# Tuning a nanobody against a bacterial FinO-like protein

The target is a bacterial fertility inhibition FinO-like protein: MPVVGKMEVIIKISEFPEDVKTITNNWKEFVVEADGKQITITAKPKMFNKIEQAKQQFPQWVAAINGKIGDMDEKGFSLVDASIQVFEKKPKPEAATQLAS

The starting binder is a nanobody (VHH): QVQLQESGGGLVQAGGSLRLSCAASGSISSMNFMGWYRQAPGKQREFVAISAGDWTYDAGSVKGRFTISRDNAKNTVYLQMNSLEPEDTAVYYCNVNTSDDEYWGQGTQVTVSA

The site combines target strands bearing I10, A64, S83, Q85 and F87 with a basic patch of K44, K46 and K50, and includes the acidic E8 and D81. Binder F33, F47, W55 and Y57 lie against the nonpolar surface, while D100, D101 and E102 in CDR3 pair with the lysines. Numbering is sequential along each chain and follows no antibody scheme.

Nothing here is measured in a lab: structures and outcomes alike are computed. Each candidate is compared with its parent, the best design so far, and its mutations are kept only if it ranks higher.

## 1. N97K

With N97K, the binder likely ranks far below the parent. In CDR3, N97 rests against target M47 and hydrogen bonds to the backbone of target I84. The lysine cannot be placed reliably, so contacts offer no explanation, though a long cation may sit poorly near target K50.

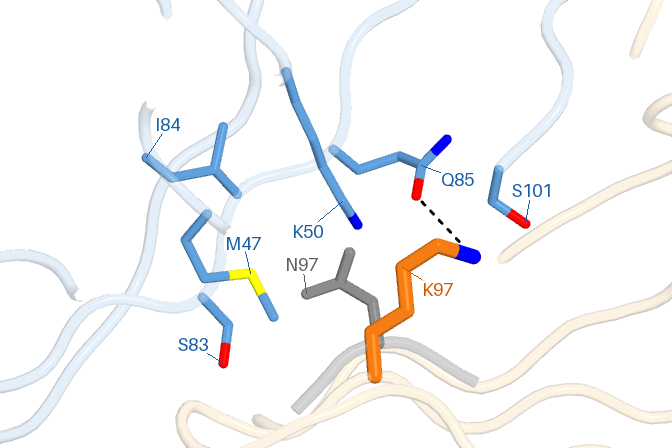
N97K, with the old side chain in gray, the new one in orange, and target residues including M47, K50 and I84 in blue. These views use one predicted model apiece and draw its polar contacts as dashes; a bond that most other predictions lack is treated as absent in the text.

## 2. S99A

Predicted binding with S99A holds. This CDR3 residue loses its hydrogen bond to target D81 but still touches it, and keeps its backbone bond to target S83. The hydroxyl appears dispensable.

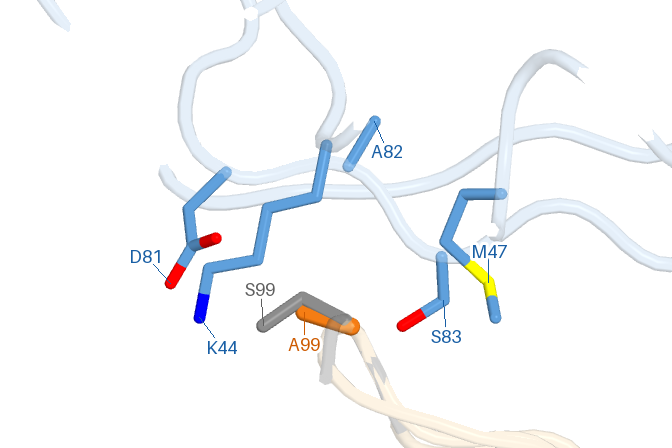
S99A beside target D81, A82 and S83.

## 3. F33Q/N97G

For binding to the target, F33Q/N97G is predicted to be very harmful. In CDR1, F33 spreads across target I10, A64 to N66, and S83 to Q85. Glutamine hydrogen bonds to target N66 and the A64 backbone but covers much less surface. G97 trades its contacts with target M47 and I84 for a backbone bond to S83. Losing the ring is a plausible cause, but the pair does not isolate it.

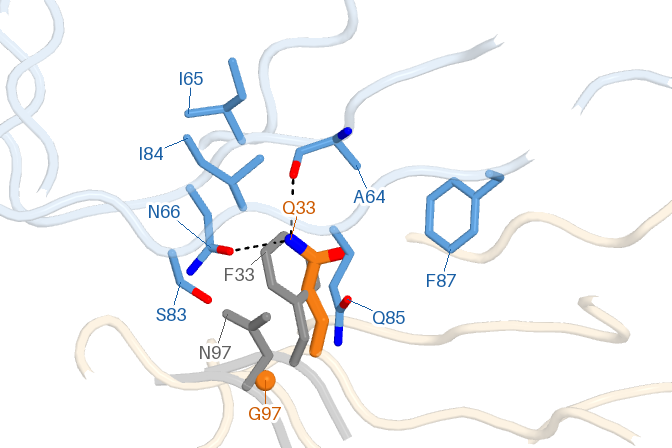
F33Q/N97G among target A64, N66, S83 and Q85.

## 4. S99H/D101W

With S99H/D101W, the binder is expected to rank below the parent. H99 preserves serine's contacts, whereas W101 gives up a salt bridge and only grazes target K46. The missing charge pair is the likelier cause, though histidine's bulk could contribute.

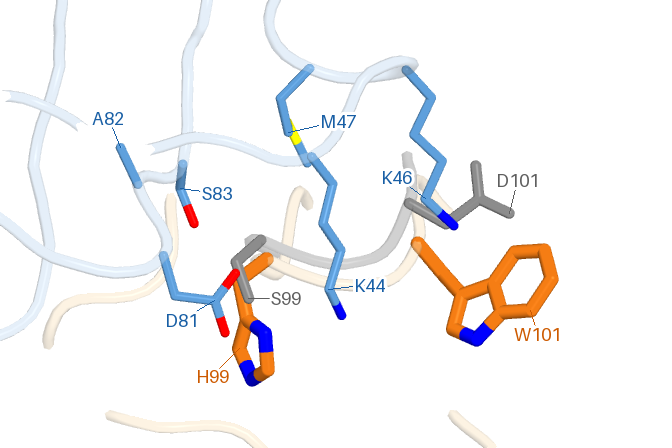
S99H/D101W near target K44, K46, D81 and S83.

## 5. T98M/E102R

Modelled binding with T98M/E102R worsens sharply. Binder position 98 hardly reaches the target in either form. E102, however, has a salt bridge to target K50 and a hydrogen bond to Q85, and arginine replaces both with a positive charge beside that lysine. Binder D100 also loses its bridge to target K44. Repulsion may be unsettling CDR3.

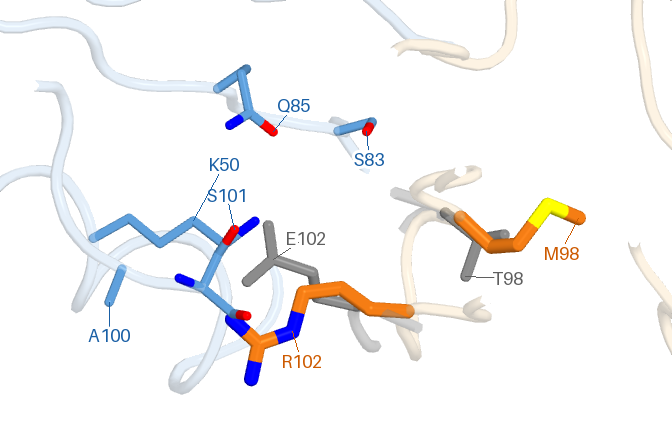
T98M/E102R with target K50, S83 and Q85.

## 6. D101E

For target binding, D101E is computed to be inconsequential. Glutamate keeps the salt bridge to target K46, which suggests that this pairing tolerates an extra methylene.

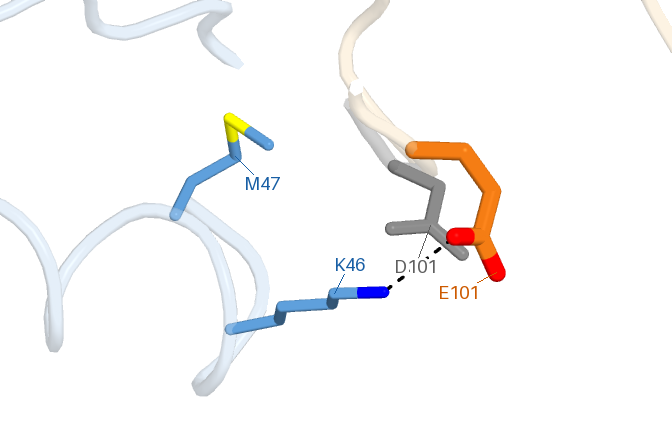
D101E beside target K46 and M47.

## 7. D100Q

With D100Q, the binder likely ranks alongside the parent. D100 attracts target K44 but also lies near the negative target D81. Glutamine drops the salt bridge and hydrogen bonds to D81, so the loss and the relief may cancel.

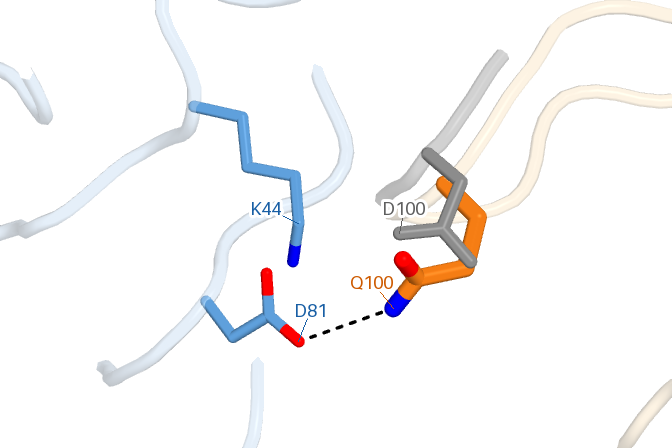
D100Q with target K44 and D81.

## 8. N32D

Computed binding with N32D holds. In CDR1, N32 only brushes target N66 and S83, and aspartate makes no lasting contact. Binder N97 gains a hydrogen bond to target K50, while binder S99 loses its backbone bond to target S83. Position 32 seems peripheral.

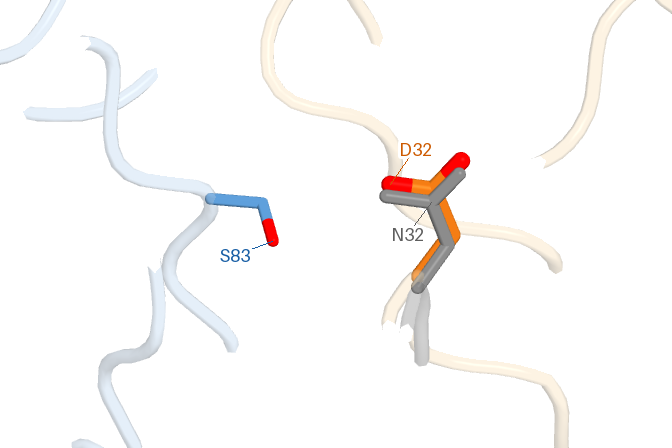
N32D near target S83.

## 9. A52I/N97D

A52I/N97D is predicted to harm binding. In CDR2, the larger I52 reaches target I10 and N66, but binder M31 and F33 lose their contacts with N66. D97 leaves target M47 and the I84 backbone for a salt bridge to K50 and a hydrogen bond to Q85. Either mutation could be responsible, since both add contacts at the expense of others.

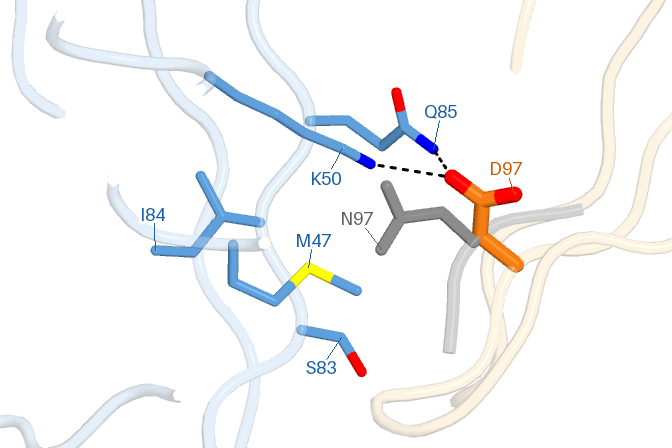
N97D among target M47, K50, I84 and Q85.

## 10. W55F/N97D

With W55F/N97D, the binder is expected to fall below the parent. In CDR2, F55 keeps tryptophan's contacts with target I10 and A64 and adds K12 and F87. D97 again pairs with target K50, while binder D101 loses its bridge to target K46. Suspicion falls on the recurring N97D, although it is not tested alone.

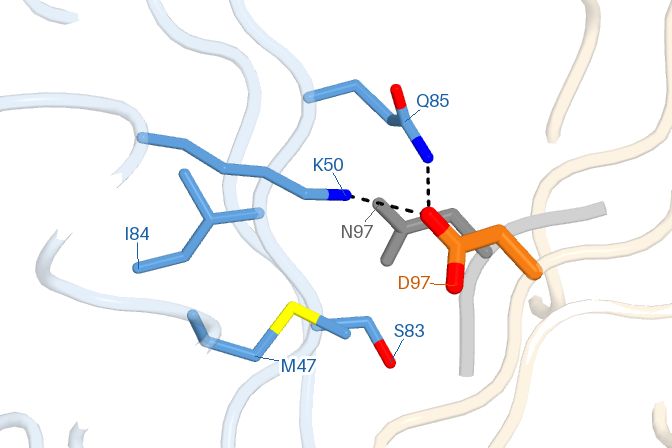
N97D with target K50, S83, I84 and Q85.

## 11. G53R

Predicted binding with G53R worsens. This CDR2 glycine scarcely meets target E8. Arginine lies against target E8 and K6, bringing its charge close to the lysine's, and binder W55 loses contact with target A64. Repulsion or reduced loop flexibility could account for the decline.

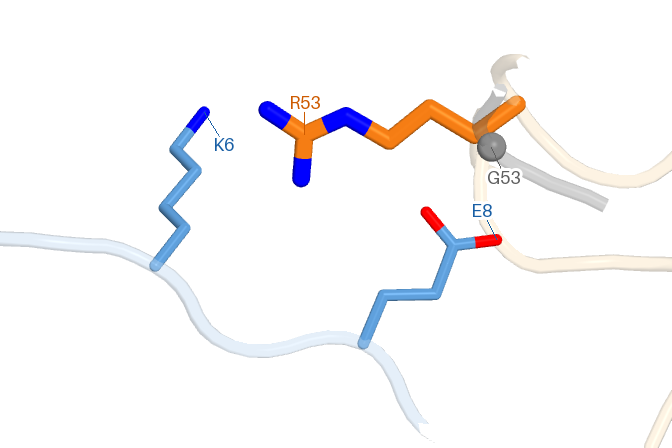
G53R beside target K6 and E8.

## 12. E102D

For binding to the target, E102D is predicted to be beneficial, and this candidate becomes the parent. Aspartate keeps the salt bridge to target K50 and the hydrogen bond to Q85. Binder D100 no longer sits close to target D81, while binder F33 and N97 lose packing against target I84 and M47, respectively. The shorter acid may seat CDR3 better, but the contacts do not clearly explain the gain.

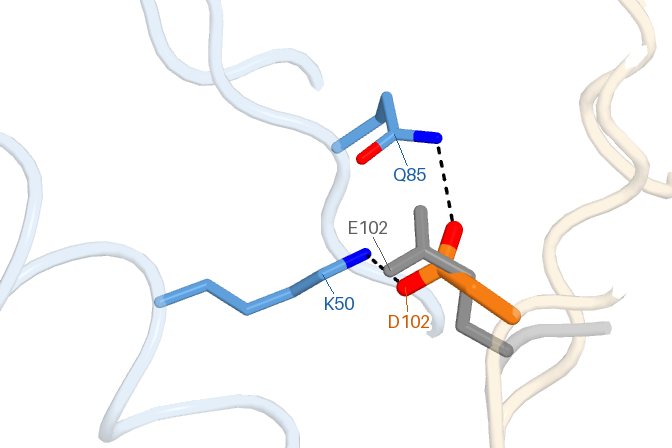
E102D with target K50 and Q85.

## 13. T98F

With T98F, the binder likely ranks below the parent. Threonine skims target M47 and S83, and phenylalanine finds no stable partner. Meanwhile, binder N97 loses its bond to the target I84 backbone, and binder S99 loses hold of target D81. The ring seems to disturb its neighbors.

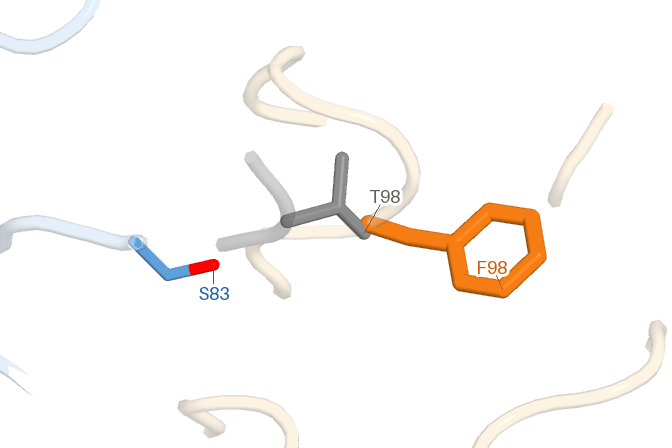
T98F near target S83.

## 14. I50S/N97E

Modelled binding with I50S/N97E worsens. In CDR2, S50 still touches target F87 but swaps packing against Q85 for a hydrogen bond. E97 leaves the target I84 backbone to bond with K50 and Q85. No candidate with an acid at 97 has helped, perhaps because binder residue 102 already serves those partners, though each carries a second mutation.

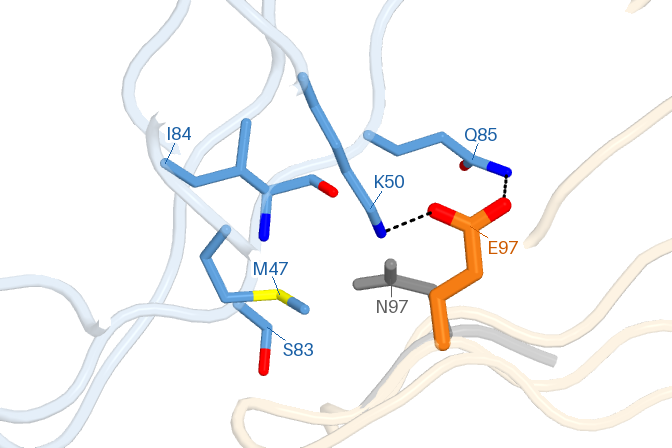
N97E among target K50, I84 and Q85.

## 15. N97G

N97G is computed to benefit binding and is carried forward. Glycine gives up the bond to the target I84 backbone and only grazes S83 and Q85, and binder N95 loses its bond to target Q85. These losses do not explain a gain, but removing the side chain may relieve crowding or strain. The result also points to F33Q as the problem in candidate 3, although the parent differs.

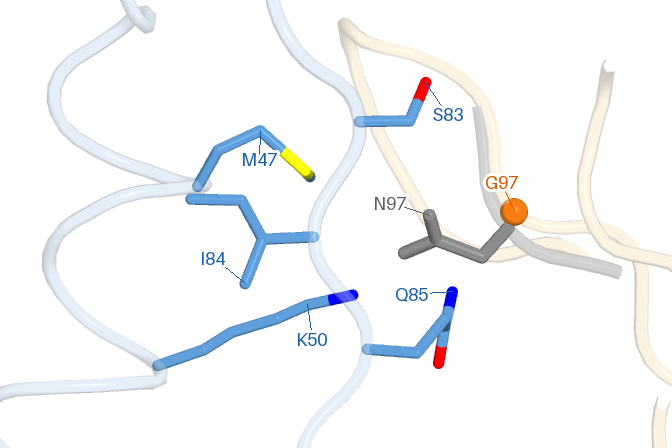
N97G with target S83, I84 and Q85.

## 16. I50T/D54E

With I50T/D54E, the binder likely ranks above the parent, and both mutations are kept. T50 retains target F87 and releases Q85. Also in CDR2, E54 keeps the backbone bond to target E8 and now packs against it, without aspartate's close approach of like charges. Binder Y57 gains contact with target V62. The longer side chain may ease repulsion, but neither mutation can be credited alone.

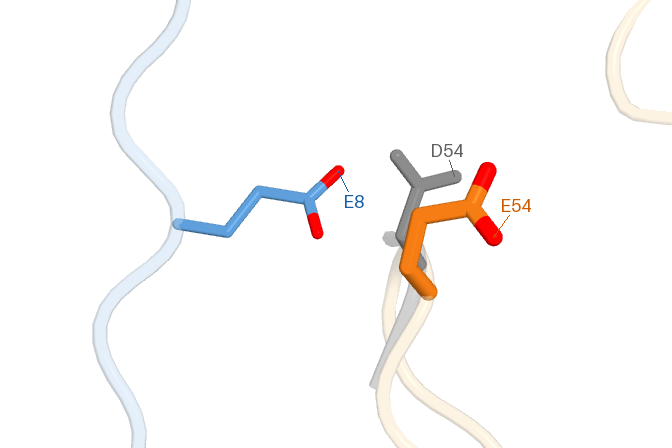
D54E beside target E8.

## 17. F33L/S99Y

Predicted binding with F33L/S99Y worsens greatly. L33 keeps target A64 and Q85 and reaches F87, but loses I10, N66 and S83. Y99 lies against target K44 and D81 without serine's hydrogen bond, and binder D100 loses its bridge to K44. Both mutations may contribute, though the result again fits a need for a broad, flat ring at 33.

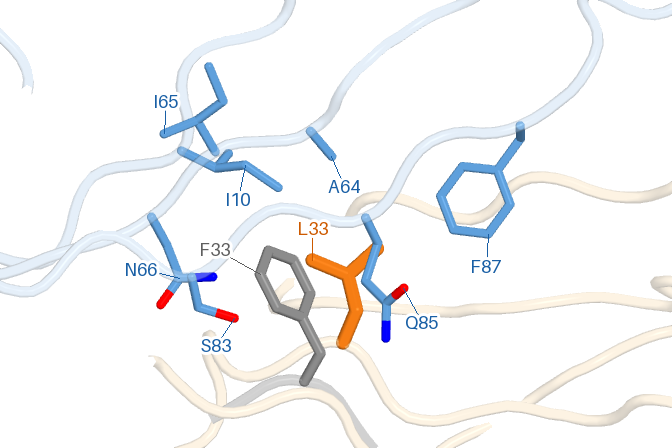
F33L among target I10, A64, N66, Q85 and F87.

## The resulting design

The best design is candidate 16, which carries I50T/D54E/N97G/E102D: QVQLQESGGGLVQAGGSLRLSCAASGSISSMNFMGWYRQAPGKQREFVATSAGEWTYDAGSVKGRFTISRDNAKNTVYLQMNSLEPEDTAVYYCNVGTSDDDYWGQGTQVTVSA

It is predicted to bind far better than the starting nanobody, and its interface is modelled with confidence.

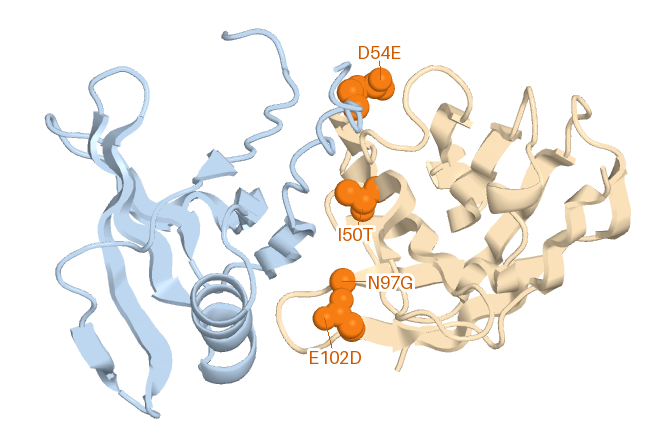
The final complex, with the target in pale blue, the binder in pale orange, and side chains that differ from the start as orange spheres.

## What this target wants from a binder

The predictions favor an aromatic center. Binder F33 spans target I10, A64, N66, S83 and Q85, while binder W55 covers target I10, K12 and A64. Binder Y57, T50 and framework F47 meet target F87. Both candidates that replace F33 fare much worse, each with a second mutation.

They also favor acids facing the target's lysines: aspartate or glutamate at binder 101 for K46, and preferably aspartate at 102 for K50. Binder position 100 tolerates glutamine, and 99 tolerates alanine. Glycine is the best residue tried at 97, and T50 with E54 is favored as a pair.

The predictions argue against positive charge at binder 53 and 97, and probably at 102, and against bulky rings at 98 and probably 101. Acids at 97 are suspect despite their salt bridge, so judge any added contact together with those it displaces.